Researcher: The target is gacD, a Rho GTPase-activating protein from Dictyostelium discoideum. Its site is a surface of helices and adjoining loops, and our binder is an antibody Fv.

Target: APFSSATLSFINIFKIITALKKTNAIETEGLFRVNGNAESVRSLWLMLNNVQEAIPVDGNSSAHDLAGLLKLYLRESKFPLVPLELFTSPAVPATIDEARVFVEEKLPTENVRVLSYLIEYLEQVSLKSSINKMNPIGLGVCFAPNILRSVNTNPSNPQFQVHMTNIQSHCNFITLLIENRLKIF

Starting design: VH: EVQLVESGGGVVQPGRSLRLSCSASGFTFSDYAMSWVRQAPGKGLEWVAYISGSGDSTYYPDSVKGRFTISRDNSKNTLFLQMDSLRPEDTGVYFCARDTPYWEALDYFDYWGQGTPVTVSS VL: DIQMTQSPSSLSASVGDRVTITCRASQDISDYLTWYQQTPGKAPKLLIYAASRLQSGVPSRFSGSGSGTDYTFTISSLQPEDIATYYCQQYWSLPWTFGQGTKLQIT

Computed backbone of the complex, before any changes:
Amino acid sequence: APFSSATLSFINIFKIITALKKTNAIETEGLFRVNGNAESVRSLWLMLNNVQEAIPVDGNSSAHDLAGLLKLYLRESKFPLVPLELFTSPAVPATIDEARVFVEEKLPTENVRVLSYLIEYLEQVSLKSSINKMNPIGLGVCFAPNILRSVNTNPSNPQFQVHMTNIQSHCNFITLLIENRLKIF
Amino acid sequence: EVQLVESGGGVVQPGRSLRLSCSASGFTFSDYAMSWVRQAPGKGLEWVAYISGSGDSTYYPDSVKGRFTISRDNSKNTLFLQMDSLRPEDTGVYFCARDTPYWEALDYFDYWGQGTPVTVSS
Amino acid sequence: DIQMTQSPSSLSASVGDRVTITCRASQDISDYLTWYQQTPGKAPKLLIYAASRLQSGVPSRFSGSGSGTDYTFTISSLQPEDIATYYCQQYWSLPWTFGQGTKLQIT
């Protein structure tokens, strides 16, 4: 079957980002770089899988826990948002034109929709970097391992986290998308 | 409370084998990558093995590659290091170290065990 | 491999002094740097991650700064319990490598 977003849902990305917006997480120092509490993130994950329409946020909801939930959701999707297998020929896009071609011609339309929505939020985060200290390079480092994965990789496999010398081109690609969103999407 | 307790160290002759164990408690073991880090007497720290949360991926520096094998049993919350073809330069204290959850990009060792001594000498 | 060079290799200071330790990486490591404290006979303890972020429960007298290849660890007012060896470690690329350590003593 063609690559499907059946396990990666626009609705779930929307719920998580909506919760991040409701907590005004964009003004939190180190958002996405600072780790959430792992047990709290796991609890939010279980809540996300319920039939509830919105993630409840209250005074106990940490922006870092919601940020961890987004990273965990991308990591746990059965099919990656951007399969590494799409890069074997051609190589990882390094220019705006290469990225635009990749998005238009290689990545399935439903993955493009989710990716575009995610990158739009990351762009918004980077525009507040004077407050949150998260520029596009920093966000690229935080997200590349969870966005760019092999189809056949176990979600618990930290392949790109451990192989940092191989991840630089992947981080650069995400950085490129954040810095040039309107030109690429 | 996070706890990591190493065992299995001892004195062995060069060329022999040892198997170290690390018992983990106080956290969801399978969510975390794990490492072994060693320290020779009076010397600094050296990372010697890494294993992913699922156990599917392992990494080693050249100094031990091919001789050491890291493994884990997530059902028993236990990490292992099989050390074969031991050399005198493998002498040191071996620490079990917890890495970050597998969904995080930033890697650091936030909890360490007390260490277990290994001496390789004739 | 990325080489991590700490300086000084040892130092002595008095209680209340400001102490500074440096760590230089052989290439840009983009703030993927941690600082550990190891008291004699004990396991290392994480103090600082991401070059500048304090681990939970670590006293505020400890701080980290720097970028690129050059990083600094500071104790703003030295306390007797800070007698230890301090290590930096890079997480930018495999293999993970540590600095040689800085032994801190109190006069």

Modeller: All structures and binding effects here are computed predictions, not measurements. Numbering is sequential along each chain. H: and L: mark the heavy and light chains, and unprefixed residues are the target's. Each round builds on the reference, the best design so far.

Researcher: H:Ser52 grazes Ser156, Asn157 and Pro158, while L:Tyr32 rests on Val141. Does H:S52Y/L:Y32W favour or disfavour predicted binding?

Modeller: It does neither, so the reference stays. The pose shifts, H:Tyr52 hydrogen-bonds to Arg75, and L:Trp32 covers Val141, Val162 and Ile167. H:Asp31 also approaches Glu39, and that repulsion may offset the added contact.

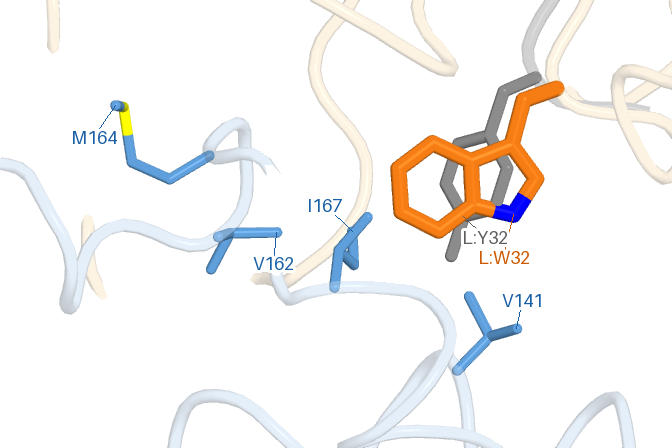
L:Y32W beside Val141, Val162, Met164 and Ile167, with the old side chain gray, the new one orange and target residues blue. The close-ups each come from a single predicted structure, whose polar contacts are dashed; the discussion ignores those that don't recur across predictions.

Researcher: H:Ala105 touches Cys142, and L:Ser93 touches Met164. With H:A105Q/L:S93W, would predicted binding suffer?

Modeller: No, it would hold steady. In a shifted pose, H:Gln105 meets Val141, Cys142 and Pro145, while L:Trp93 meets Val141 and Cys171 and hydrogen-bonds to Gln168. But H:Tyr108 releases Asn35 and L:Tyr32 leaves Val141, so the extra bulk seems only to trade contacts.

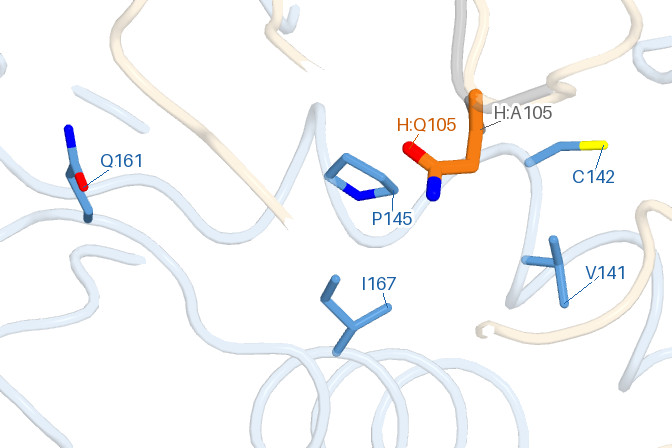
H:A105Q beside Val141, Cys142 and Pro145.

Researcher: H:Ala105 still touches Cys142, L:Arg53 has a salt bridge to Glu29 and leans on Val34, and L:Leu94 has no lasting contact. Is the target predicted to be bound less tightly after H:A105G/L:R53S/L:L94Y?

Modeller: No, more tightly, and this becomes the reference. H:Gly105 only skims Cys142 and its neighbours, L:Ser53 gives up the salt bridge, and L:Tyr94 lies against Met164 and Ile167. The pose shifts, and the H:Glu104 backbone hydrogen-bonds to Lys71. Glycine may let CDR-H3 settle while the tyrosine covers hydrophobic surface, but no substitution can be credited alone.

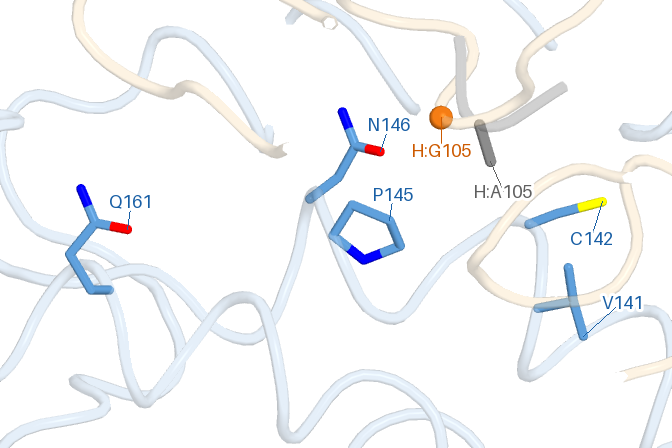
H:A105G beside Val141, Cys142, Pro145 and Asn146.

Researcher: L:Ala50 sits against Arg33, and L:Ser93 now hydrogen-bonds to Gln168. Does L:A50S/L:S93V favour or disfavour modelled binding?

Modeller: Neither. L:Ser50 keeps the Arg33 contact, and L:Val93 touches Gln168 without a hydroxyl to bond it. L:Ser30 gains hydrogen bonds to Arg33 and Asn135, perhaps balancing packing lost by H:Tyr102 and L:Tyr32.

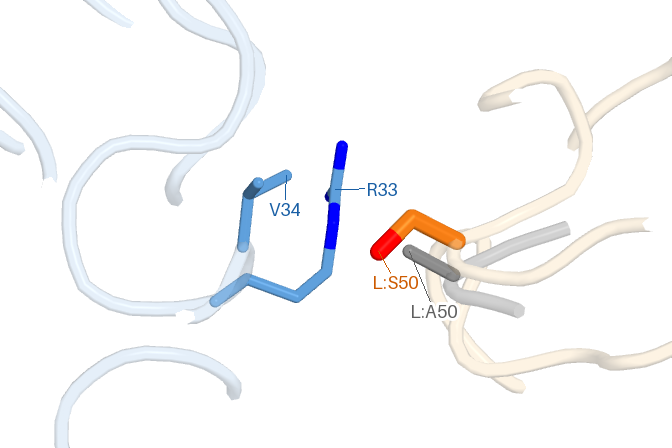
L:A50S beside Arg33 and Val34.

Researcher: H:Tyr59, in CDR-H2, lies against Met164. If H:Y59D were made, would binding suffer?

Modeller: Yes, it is predicted to, so tyrosine stays. H:Asp59 still reaches Met164, but a small charged group is probably a poorer partner for methionine than an aromatic ring.

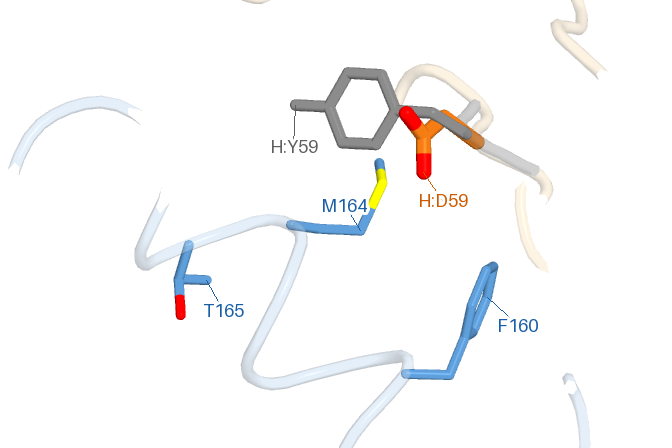
H:Y59D beside Phe160, Met164 and Thr165.

Researcher: H:Thr28 has no regular partner, and H:Tyr108 hydrogen-bonds to Asn35. Will the target be bound less tightly after H:T28K/H:Y108W?

Modeller: No, about equally tightly in the predictions. H:Lys28 comes near the likewise positive Arg42, and H:Trp108 replaces the Asn35 hydrogen bond with packing. L:Tyr49 picks up a bond to Asn35, which may compensate.

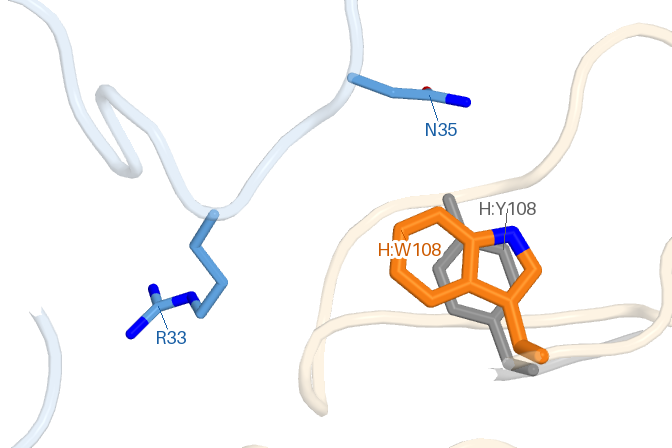
H:Y108W beside Arg33 and Asn35.

Researcher: In CDR-L2, L:Ala50 touches Arg33 and L:Ser53 just brushes Val34. Does L:A50D/L:S53R favour or disfavour binding?

Modeller: It slightly favours predicted binding and becomes the reference. L:Asp50 forms a salt bridge with Arg33. The restored L:Arg53 lies along Glu29 and Val34, hydrogen-bonding to the Glu29 backbone. The pair plausibly complements this loop's mixed charges, though their separate shares are unknown.

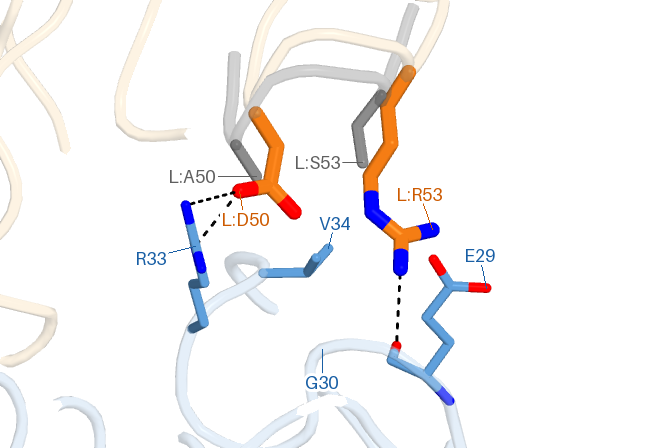
L:A50D/L:S53R beside Glu29, Arg33 and Val34.

Researcher: H:Glu104, in CDR-H3, touches Asn35, hydrogen-bonds to the Gly36 backbone, and holds Lys71 through a salt bridge and its own backbone. Would binding suffer with H:E104D?

Modeller: Yes, slightly, by the prediction. H:Asp104 keeps both Lys71 links and bonds to Asn35, but loses Gly36, while H:Tyr108 loses its Asn35 bond. The charge is unchanged, so glutamate's longer reach probably matters.

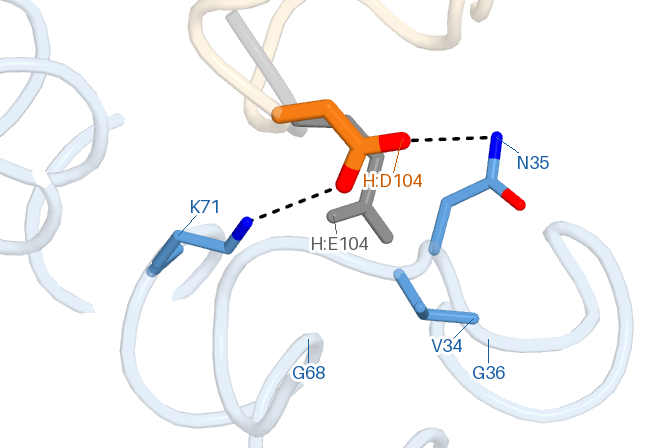
H:E104D beside Asn35, Gly36 and Lys71.

Researcher: H:Asp107, also in CDR-H3, makes no persistent target contact. Is the target expected to be bound less tightly after H:D107S?

Modeller: No, more tightly, and serine joins the reference. It has no persistent contact either, although L:Ser93 gains a hydrogen bond to Gln168. The contacts do not really explain this result, and an effect of removing charge on the loop's shape is only a guess.

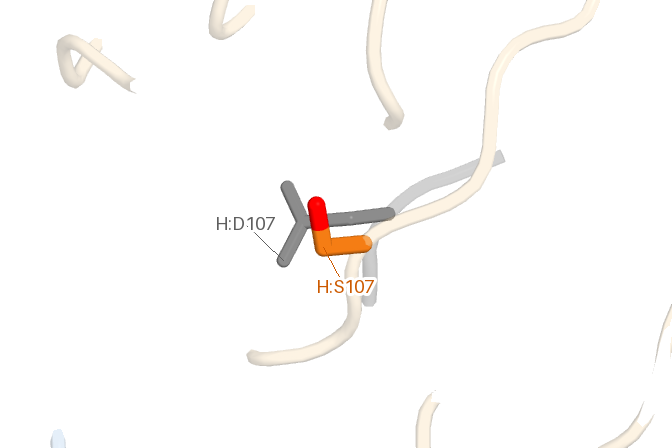
H:D107S, with no target residue close enough to draw.

Researcher: H:Ser57 hydrogen-bonds to Arg75, L:Asp50 pairs with Arg33, and L:Ser93 bonds to Gln168. Does H:S57E/L:D50S/L:S93V favour or disfavour binding?

Modeller: It disfavours computed binding. H:Glu57 gains a salt bridge to Arg75, but L:Ser50 offers Arg33 only a hydrogen bond, and L:Val93 merely touches Gln168. Aromatic contacts with Ala38, Met164 and Val141 also disappear. Together these losses probably outweigh the new bridge.

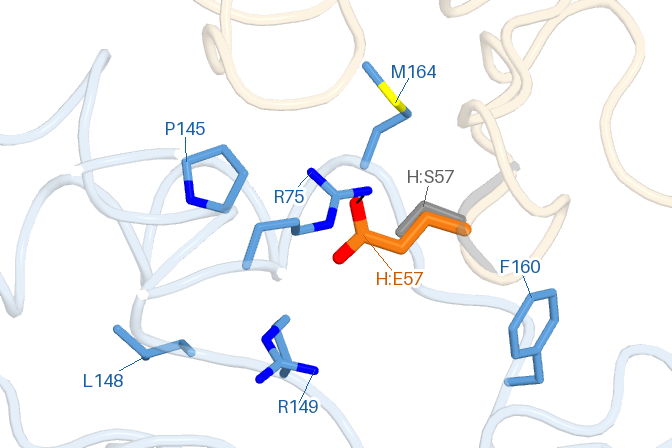
H:S57E beside Arg75, Phe160 and Met164.

Researcher: From that same reference, with H:Thr28 free, H:Ser57 on Arg75 and L:Asp50 on Arg33, would binding suffer under H:T28K/H:S57E/L:D50S?

Modeller: No, it is predicted to hold steady. H:Lys28 hardly reaches Arg42, and L:Ser50 hydrogen-bonds to Arg33. H:Glu57 bridges to Arg75, touches Val162 and bonds to Gln161 through its backbone. The contrast with the previous round suggests that keeping L:Ser93 helps, but H:Lys28 differs too, and valine is tolerated in round four.

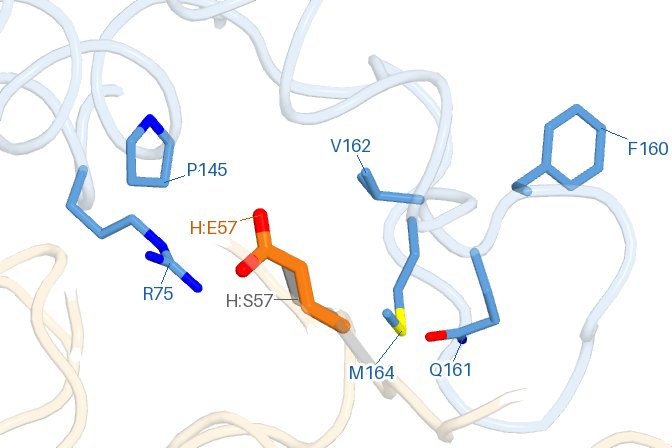
H:S57E beside Arg75, Gln161 and Val162.

Researcher: H:Ser57 and L:Asp50 still engage Arg75 and Arg33, while L:Thr34 in CDR-L1 has no stable target contact. Will the target be bound less tightly after H:S57E/L:T34N/L:D50A?

Modeller: Yes, far less tightly, as modelled. H:Glu57 again bridges to Arg75, L:Ala50 touches Arg33 without pairing its charge, and L:Asn34 stays off the target. H:Tyr59 loses Ile167, H:Tyr102 loses Leu72, and H:Glu104 loses its backbone bond to Lys71. Earlier references tolerate L:Ala50, so L:Asn34 may disturb the loops' support, but its effect is not isolated.

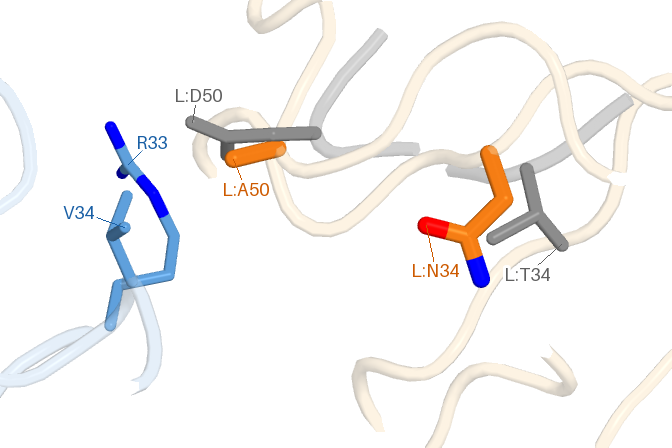
L:T34N/L:D50A with Arg33 and Val34.

Researcher: H:Ser52, in CDR-H2, now grazes Arg75. Does H:S52E favour or disfavour binding?

Modeller: It disfavours predicted binding. H:Glu52 forms a salt bridge with Arg75, but H:Asp56 loses its own and H:Ser57 loses its hydrogen bond. The glutamate seems to compete for an arginine that already has partners.

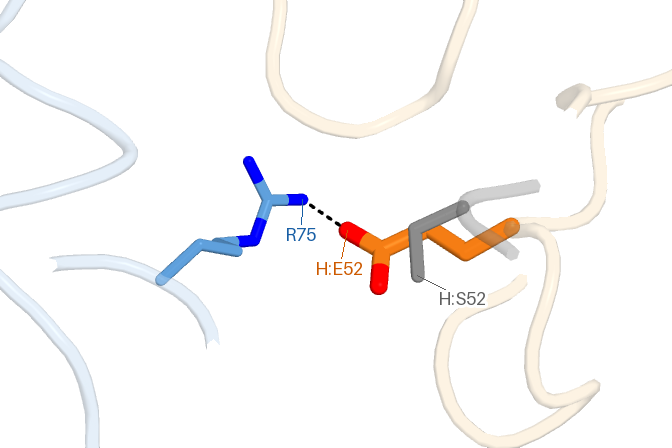
H:S52E beside Arg75.

Researcher: Given the H:Ser57 hydrogen bond to Arg75 and the L:Asp50 salt bridge to Arg33, would binding suffer with H:S57I/L:D50S?

Modeller: No, modelled binding holds steady, and the reference stays. H:Ile57 only brushes Arg75 and Met164, L:Ser50 hydrogen-bonds to Arg33, and L:Tyr32 gains contact with Gly138. Neither original interaction appears indispensable.

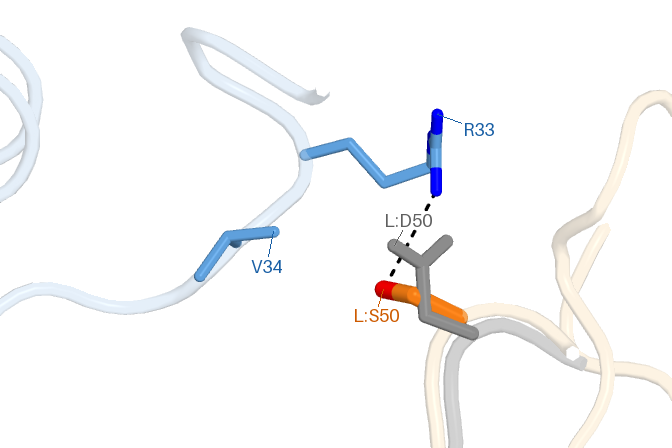
L:D50S beside Arg33 and Val34.

Researcher: Which design is best overall?

Modeller: The one carrying H:A105G/H:D107S/L:A50D/L:L94Y, with L:Arg53 back as it began. It is predicted to bind far better than the start, with a confidently modelled interface.

Final design: VH: EVQLVESGGGVVQPGRSLRLSCSASGFTFSDYAMSWVRQAPGKGLEWVAYISGSGDSTYYPDSVKGRFTISRDNSKNTLFLQMDSLRPEDTGVYFCARDTPYWEGLSYFDYWGQGTPVTVSS VL: DIQMTQSPSSLSASVGDRVTITCRASQDISDYLTWYQQTPGKAPKLLIYDASRLQSGVPSRFSGSGSGTDYTFTISSLQPEDIATYYCQQYWSYPWTFGQGTKLQIT

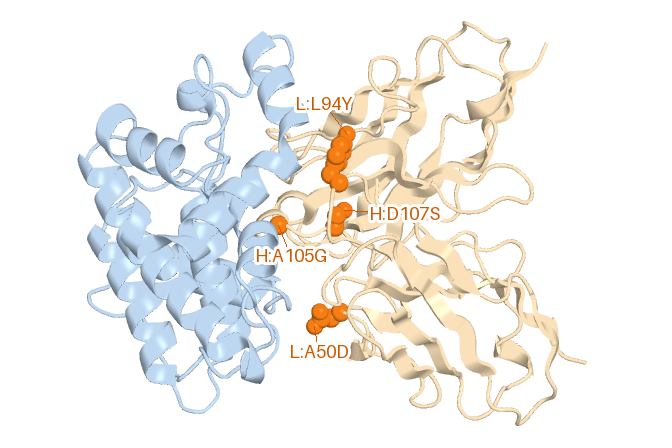
The whole final complex, with the target pale blue, the binder pale orange and side chains that differ from the start as orange spheres.

Researcher: What does this target want from a binder?

Modeller: The predictions favour an aromatic CDR-H3 core, with H:Tyr102 on Leu72, Arg75 and Glu76, and H:Trp103 among Ala38, Val41, Lys71 and Leu72, though neither is varied here. Beside them, they prefer glutamate's reach at H:104 for Lys71 and serine over aspartate at H:107. The hydrophobic Met164 and Ile167 suit the rings of H:Tyr59 and L:Tyr94, the latter introduced together with a tiny H:Gly105, while L:Tyr32 and L:Trp92 cover Val141.

Around these, the favoured design meets target arginines with acids: H:Asp31 for Arg42, H:Asp56 for Arg75, and L:Asp50 for Arg33, where serine can also serve. L:Arg53 and L:Ser93 supply hydrogen bonds to Glu29 and Gln168. The predictions argue against aspartate at H:59, a competing acid at H:52, and combinations that gain a salt bridge while giving up several established aromatic contacts.